# Mutating a nanobody against a mycobacterial oxidoreductase

The target is a deazaflavin-dependent oxidoreductase (nitroreductase family) from an unclassified Mycobacterium.

Target sequence: MAGSKYWYTALLRHTGRRSGKSYATPLMAMRVRDGFLIALPYGTNVDWLRNVQVAGRASLQLRGQTYEVADPVIVDPATALPQLSATMRNAIRWLGVKNYLKLRRASTAITSAPGFPFDSA

Starting nanobody, numbered sequentially rather than by an antibody scheme: QVQLQESGGGLVQPGGSLRLSCAASGLTSSIKAMGWFRQAPGKEREFVAMIKLKDGRTDYADSVKGRFTISRDNGKNTVYLQMDSLKPEDTAVYYCAALRLLPPTDNAAGIRISWGQGTQVTVSS

Structure prediction before any mutation:
Amino acid sequence: MAGSKYWYTALLRHTGRRSGKSYATPLMAMRVRDGFLIALPYGTNVDWLRNVQVAGRASLQLRGQTYEVADPVIVDPATALPQLSATMRNAIRWLGVKNYLKLRRASTAITSAPGFPFDSA
Amino acid sequence: QVQLQESGGGLVQPGGSLRLSCAASGLTSSIKAMGWFRQAPGKEREFVAMIKLKDGRTDYADSVKGRFTISRDNGKNTVYLQMDSLKPEDTAVYYCAALRLLPPTDNAAGIRISWGQGTQVTVSS
Repeated sequence: MAGSKYWYTALLRHTGRRSGKSYATPLMAMRVRDGFLIALPYGTNVDWLRNVQVAGRASLQLRGQTYEVADPVIVDPATALPQLSATMRNAIRWLGVKNYLKLRRASTAITSAPGFPFDSA
Repeated sequence: QVQLQESGGGLVQPGGSLRLSCAASGLTSSIKAMGWFRQAPGKEREFVAMIKLKDGRTDYADSVKGRFTISRDNGKNTVYLQMDSLKPEDTAVYYCAALRLLPPTDNAAGIRISWGQGTQVTVSS
């Protein structure tokens, strides 16, 4: 397969829990069947994650498509890794990350955005 | 940013050997592990081997254990895959991968994966 979308940086848009301002955080989002997983190599005490947890929702931009995501849940590797493709699972397990953020896709109603699972570039 | 340069692929007879090399350049301080994946025509890319750069711990796919050895250049960001007892089913494009962990910031989750361009390995009589 030409270039994998699974390896691209996503942009997570979230609202500051104190300021009310919008922020955008670049991160690697790993696509799964019903949403996204994000590895948390520095634990759960980071501002962007706290913002998402307080709001319960966020917006995730990946390859020109925007997804509304919701219901943030912190999960362990035993829950997270089986949801990943074998390729991604084998790559990410090397880091020994103990916490993952699961975000459920709240809507897929993105008008005619190109190539959701494909990149022909 | 990290660039990966692969070399060492080629055509070999069954039972033969090849040694692949992958040199990393750029923001190499972010690299925590390097390894190899392969992709045969019509198949998904699959894990072959990896080495953690800090402690040298290795891992292998079951299909290559005992035949392939991953190692690294001391003090450098170059890894090698020694492939012995090659079989026709080892035929694939072999891709180097670098798993990177960037410094933490309030505004970034720091995991990135860099891929090489691939080098063809063909095992055929």

All structures and binding effects described here are computed predictions, not measurements.

## Mutant 1

What does I111->A, in CDR3, do to the starting nanobody?

Prediction: The mutant ranks higher and becomes the working design. Isoleucine rests against target M28, P41, I92 and L95, which alanine only grazes. Binder L99 gains target A91, and binder L101 trades target Y42 for L95, so less bulk may let the loop settle better.

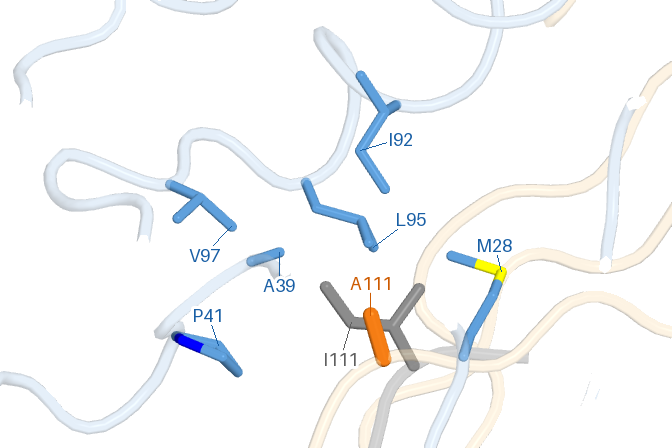
I111->A, with the old side chain gray, the new one orange, and target residues including M28, P41, I92 and L95 blue. Each close-up shows one of several predicted models, with close polar atoms joined by dashes; the text counts only contacts that most of the models share.

## Mutant 2

How do R112->Y and I113->L in CDR3 fare together?

Prediction: They score far below the working design and are dropped. Tyrosine keeps arginine's hydrogen bond to the target P26 backbone but leans on P26 instead of L27. Leucine loses isoleucine's contact with target W7, and the nanobody shifts. Either mutation could be responsible.

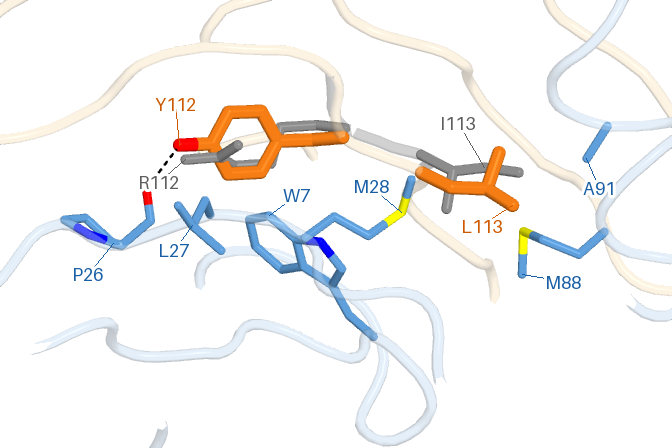
R112->Y and I113->L beside target W7, P26, L27 and M28.

## Mutant 3

What follows from A108->V in CDR3?

Prediction: Predicted binding is reduced, so alanine stays. Although larger, valine only brushes target P26, where alanine sits snugly. Its branching may fit poorly in this version of the loop.

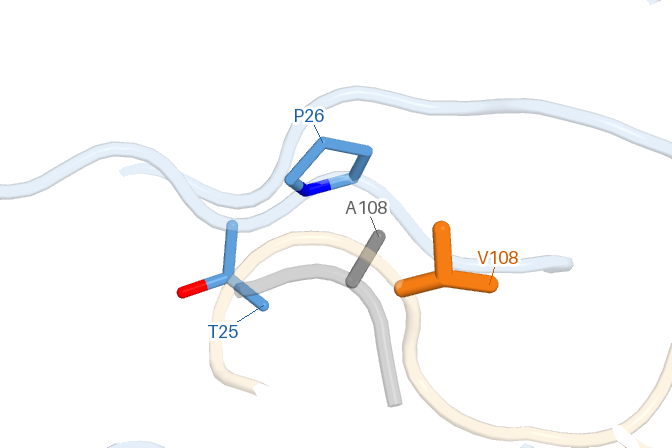
A108->V near target T25 and P26.

## Mutant 4

What if K52->R and R57->I in CDR2 join P104->G and R112->K in CDR3?

Prediction: The set ranks far lower and is discarded. Beforehand, binder K52, P104 and R112 lie against target W94, Y42 and L27 respectively, and binder R57 skims target W94. The mutant cannot be placed reliably, so no new contacts explain the loss.

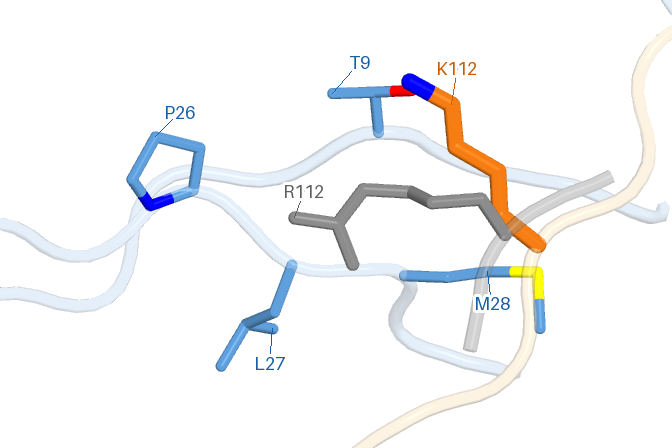
R112->K, laid onto the earlier pose, near target T9, P26, L27 and M28.

## Mutant 5

How does K52->F in CDR2 compare with the working design?

Prediction: It scores far below, and lysine remains. Lysine lies against target W94. Phenylalanine might seem a natural partner for that ring, yet no dependable bound arrangement emerges, and the cause is unclear.

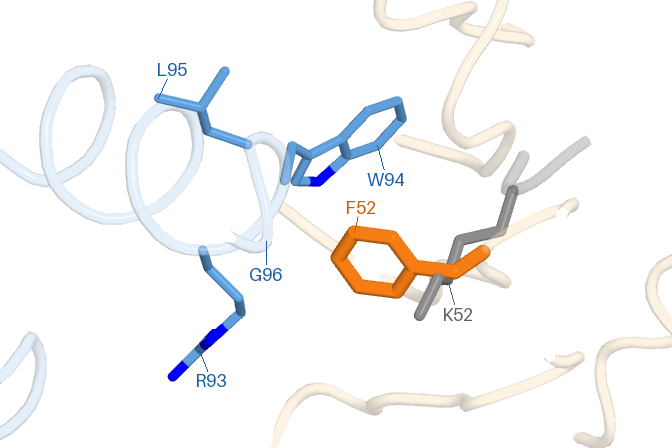
K52->F beside target R93, W94 and L95.

## Mutant 6

What comes of D59->G in CDR2 with L101->M, A108->V and A109->Y in CDR3?

Prediction: Predicted binding is greatly improved, and all four enter the working design. Where alanine scarcely reaches target W48, binder Y109 nestles against target L27, L40, P41 and W48 and forms backbone-to-backbone hydrogen bonds with P26 and M28. Binder V108 now meets target T9, P26, L27 and M28, while methionine adds target Y42. Glycine gives up aspartate's salt bridge to target R93, and binder L102 loses its hydrogen bond to target Y42.

Filling a largely nonpolar patch plausibly outweighs these losses, though no single mutation can be credited. Valine, damaging alone earlier, may depend on its neighbors.

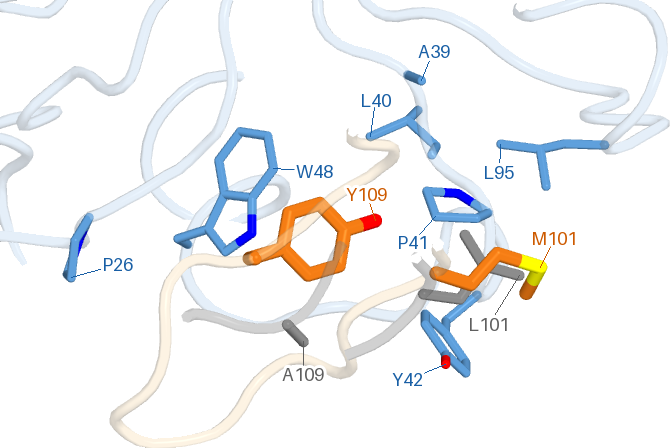
A109->Y and L101->M among target P26, L40, P41, Y42, W48 and L95.

## Mutant 7

Where does the CDR3 combination D106->S, N107->D, Y109->W and R112->K rank?

Prediction: It ranks lower and is set aside. Tryptophan keeps tyrosine's contacts and adds target A39, Y42 and V46, but binder P103, P104 and A111 lose packing. Lysine preserves contact with target M28, and positions 106 and 107 stay peripheral. The bigger ring may displace its neighbors, although its effect is not isolated.

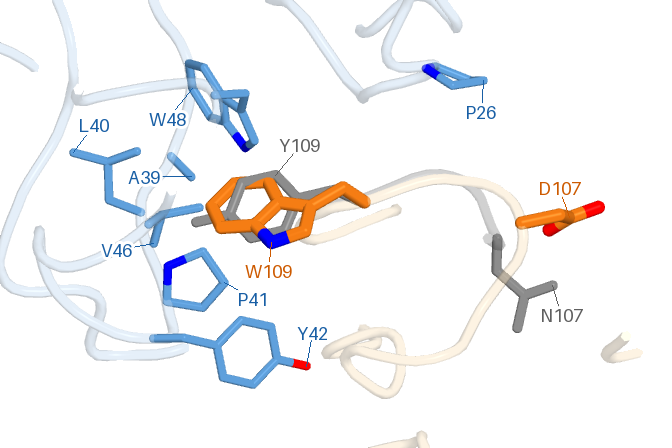
Y109->W and N107->D with target P26, Y42, V46 and W48.

## Mutant 8

What is the effect of L99->I in CDR3?

Prediction: The mutation is predicted to be very damaging and is not kept. Both side chains touch target A91 and L95, but isoleucine misses W94, and contacts rearrange farther along CDR3. Branching next to the backbone may reshape the loop unfavorably.

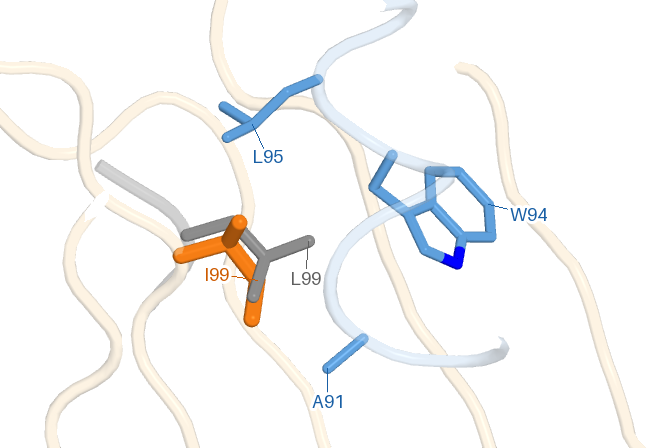
L99->I against target A91, W94 and L95.

## Mutant 9

What happens with G110->N in CDR3?

Prediction: Predicted binding is sharply reduced, so glycine stays. Glycine lightly touches target A39 and P41, whereas the mutant has no trustworthy placement. The loop may need glycine's small size or backbone freedom.

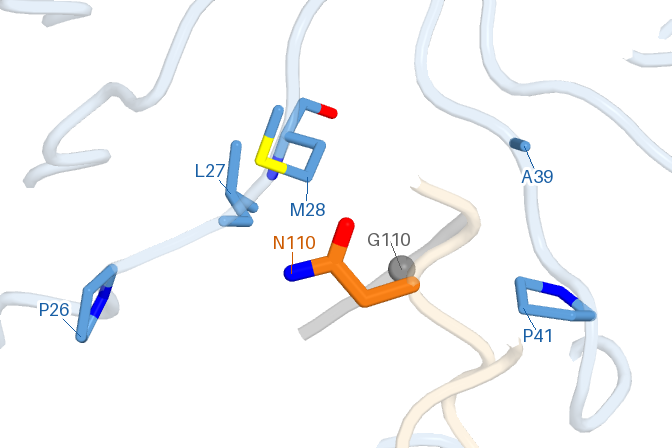
G110->N, overlaid on the earlier pose, near target M28, A39 and P41.

## Mutant 10

How does the design respond to D106->E in CDR3?

Prediction: It ranks higher, and glutamate is carried forward. Aspartate grazes target P26, while glutamate has no lasting target contact, so direct interactions do not explain the gain. Binder L102 regains its backbone hydrogen bond to target Y42, and binder Y109 takes over packing on target Y42 and V46 from the loop's prolines, suggesting an indirect effect.

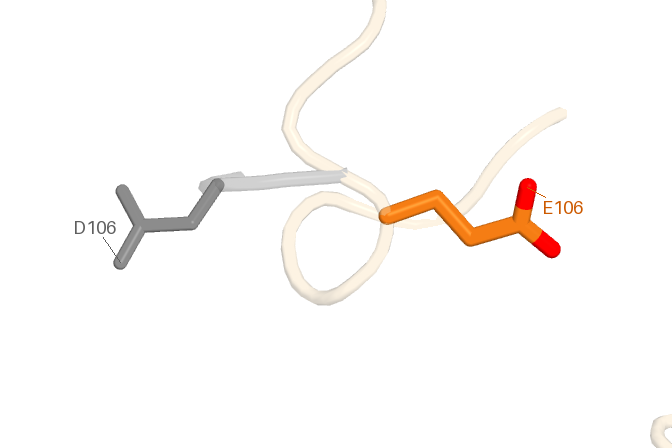
D106->E, with the old binder laid onto the new pose and no target residue close enough to draw.

## Mutant 11

What do L102->I and Y109->K in CDR3 do together?

Prediction: The pair scores far below the working design and is rejected. Leucine contacts target M28 and Y42, and tyrosine fills the patch by target W48, but the mutant yields no reliable complex. Burying lysine's charge there is probably costly, though isoleucine may contribute.

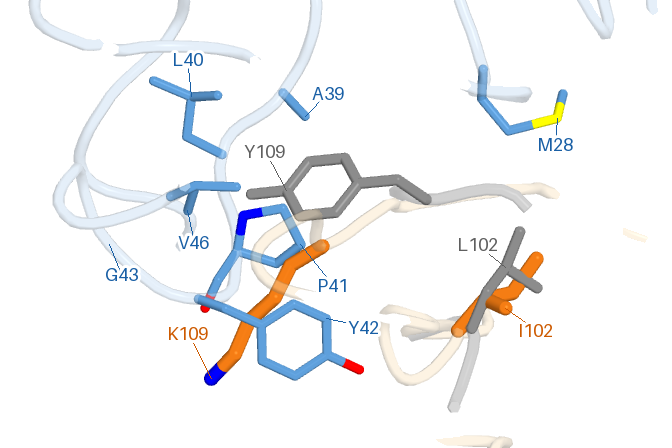
Y109->K and L102->I, laid onto the earlier pose, near target M28, P41, Y42 and V46.

## Mutant 12

What results from L99->P and N107->G in CDR3?

Prediction: The pair is predicted to be advantageous and joins the working design. Proline keeps target L95 but loses A91 and W94, while binder I113 picks up target A91. Glycine, like asparagine, only skims target P26. Loop shape may explain the gain, and losing target W94 now looks insufficient to explain mutant 8.

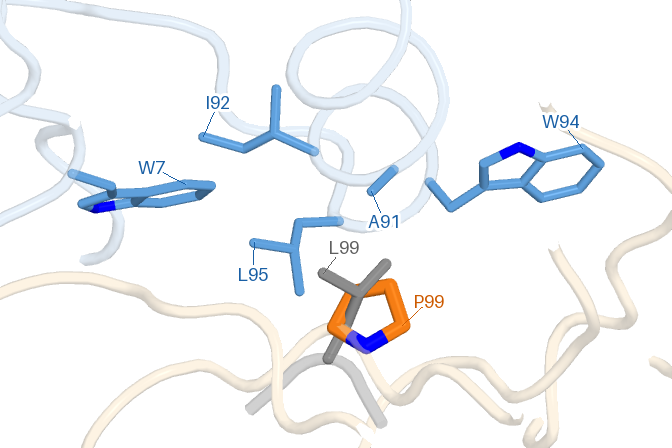
L99->P near target W7, A91, W94 and L95.

## Mutant 13

How do K52->W in CDR2 and I113->V in CDR3 fare?

Prediction: They rank lower, and neither is retained. Tryptophan keeps contact with target W94, and valine with target W7 and A91. Binder A33 even gains target W94, so the contacts leave the decline unexplained.

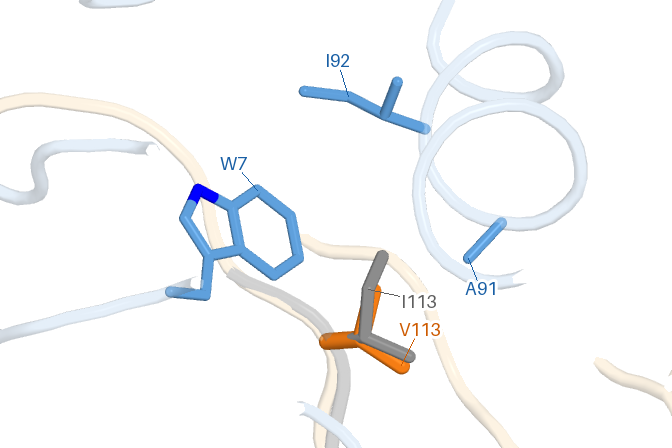
I113->V beside target W7, A91 and I92.

## Mutant 14

What does Y109->D in CDR3 change?

Prediction: Predicted binding is greatly reduced, and tyrosine stays. Aspartate hydrogen-bonds to target W48 but loses tyrosine's packing and its backbone pairing with target P26 and M28. This lone mutation shows that the position matters, probably because a short, charged group cannot replace a ring against nonpolar residues.

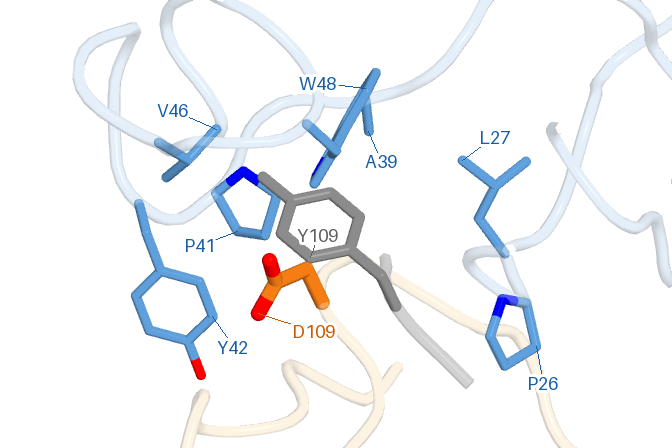
Y109->D among target P26, L27, P41, Y42 and W48.

## Mutant 15

Where do M101->L, G107->N, V108->A and Y109->A, all in CDR3, leave the design?

Prediction: The mutant ranks far lower and is discarded. The alanines make only glancing contacts where valine and tyrosine pack broadly, and leucine trades target Y42 for L95. Asparagine's new hydrogen bonds to target T25 and W48 apparently cannot offset the lost packing and backbone pairing.

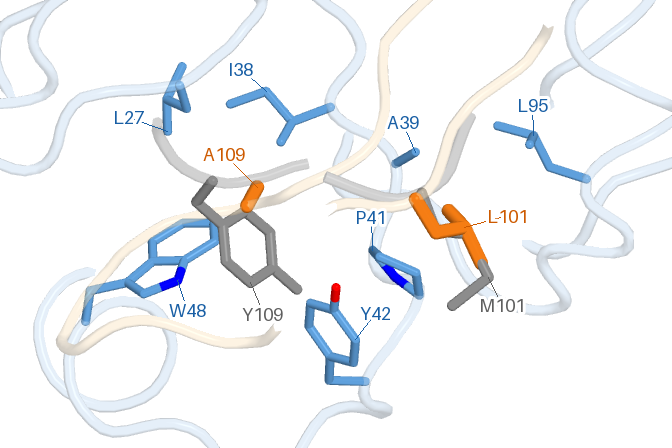
Y109->A and M101->L with target L27, P41, Y42, W48 and L95.

## Mutant 16

What is the outcome of V108->K in CDR3?

Prediction: It is predicted to be damaging, so valine remains. Lysine holds target T9 and P26 but lets go of L27 and M28, and binder R112 also loses target M28. A compact nonpolar side chain seems to suit the present loop better.

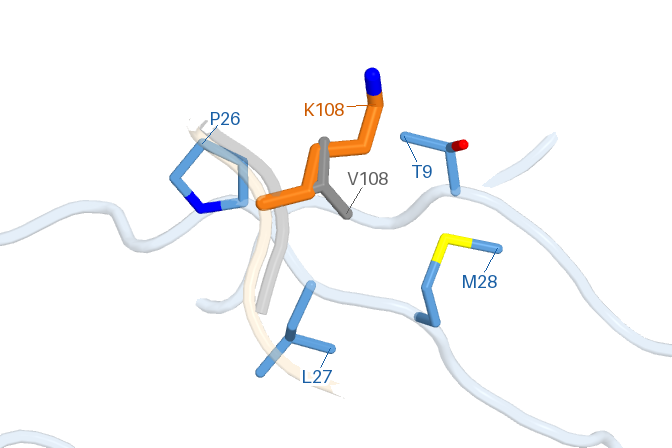
V108->K beside target T9, P26, L27 and M28.

## Mutant 17

What if K54->R in CDR2 accompanies P99->L, V108->A and Y109->A in CDR3?

Prediction: The mutant scores far below the working design and is dropped. Beforehand, binder K54 has no stable target contact, proline touches target L95, and valine and tyrosine cover target P26 to M28. No credible placement emerges afterward. The two alanines, shared with mutant 15, are plausible but unproven causes.

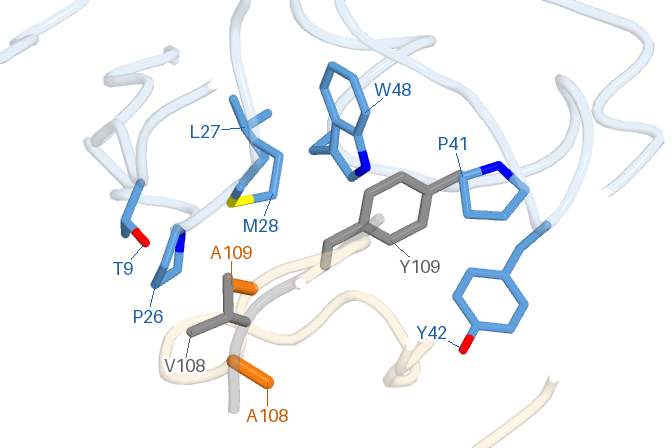
Y109->A and V108->A near target P26, L27, M28 and W48.

## Mutant 18

How does M50->V in CDR2 compare?

Prediction: It ranks lower, and methionine is retained. Both residues lie against target W94, so the contacts offer no clear reason. Longer, flexible methionine may follow the ring more closely.

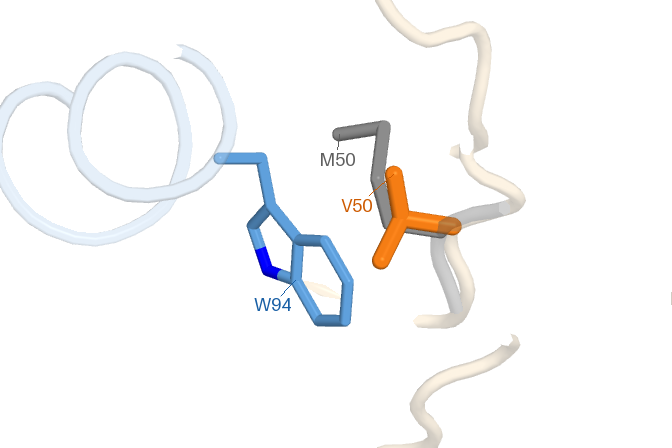
M50->V against target W94.

## What the target wants

The best design is mutant 12, which ranks far higher than the start and carries D59->G, L99->P, L101->M, D106->E, N107->G, A108->V, A109->Y and I111->A.

Final sequence: QVQLQESGGGLVQPGGSLRLSCAASGLTSSIKAMGWFRQAPGKEREFVAMIKLKDGRTGYADSVKGRFTISRDNGKNTVYLQMDSLKPEDTAVYYCAAPRMLPPTEGVYGARISWGQGTQVTVSS

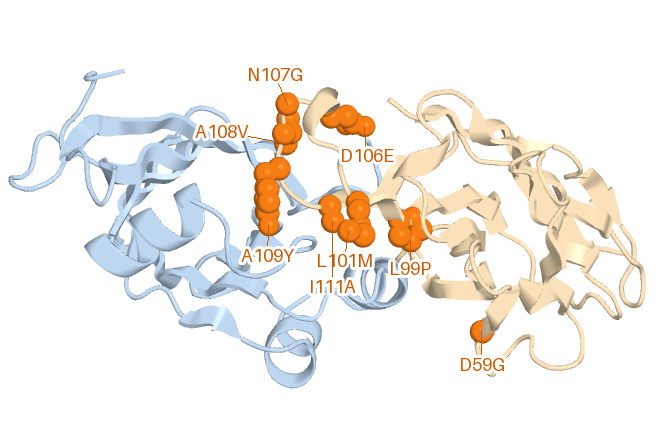
The final complex, with the target pale blue, the binder pale orange and side chains that differ from the start as orange spheres.

The predictions favor a CDR3 that covers the target's largely nonpolar surface at P26 to M28, L40 to Y42 and W48. In the confidently modelled final interface, binder Y109 supplies an aromatic ring and backbone pairing, supported by hydrophobic V108, M101 and L102. Small residues are favored at binder positions 110 and 111, glutamate over aspartate at 106, and P99 with G107 as a pair.

The target's helical face from T87 to L95 meets the binder's aromatic F37, F47 and W115, along with K32, I113 and the R45 backbone, though of these only I113 is varied. Beside target W94, the predictions favor the binder's long, flexible M50 and K52.

They disfavor charge at binder positions 108 and 109, shrinking both to alanine, asparagine at 110, isoleucine at 99, phenylalanine at 52 and valine at 50. Extra contacts alone do not ensure better predicted binding, and a side chain's fit appears to depend on the loop around it.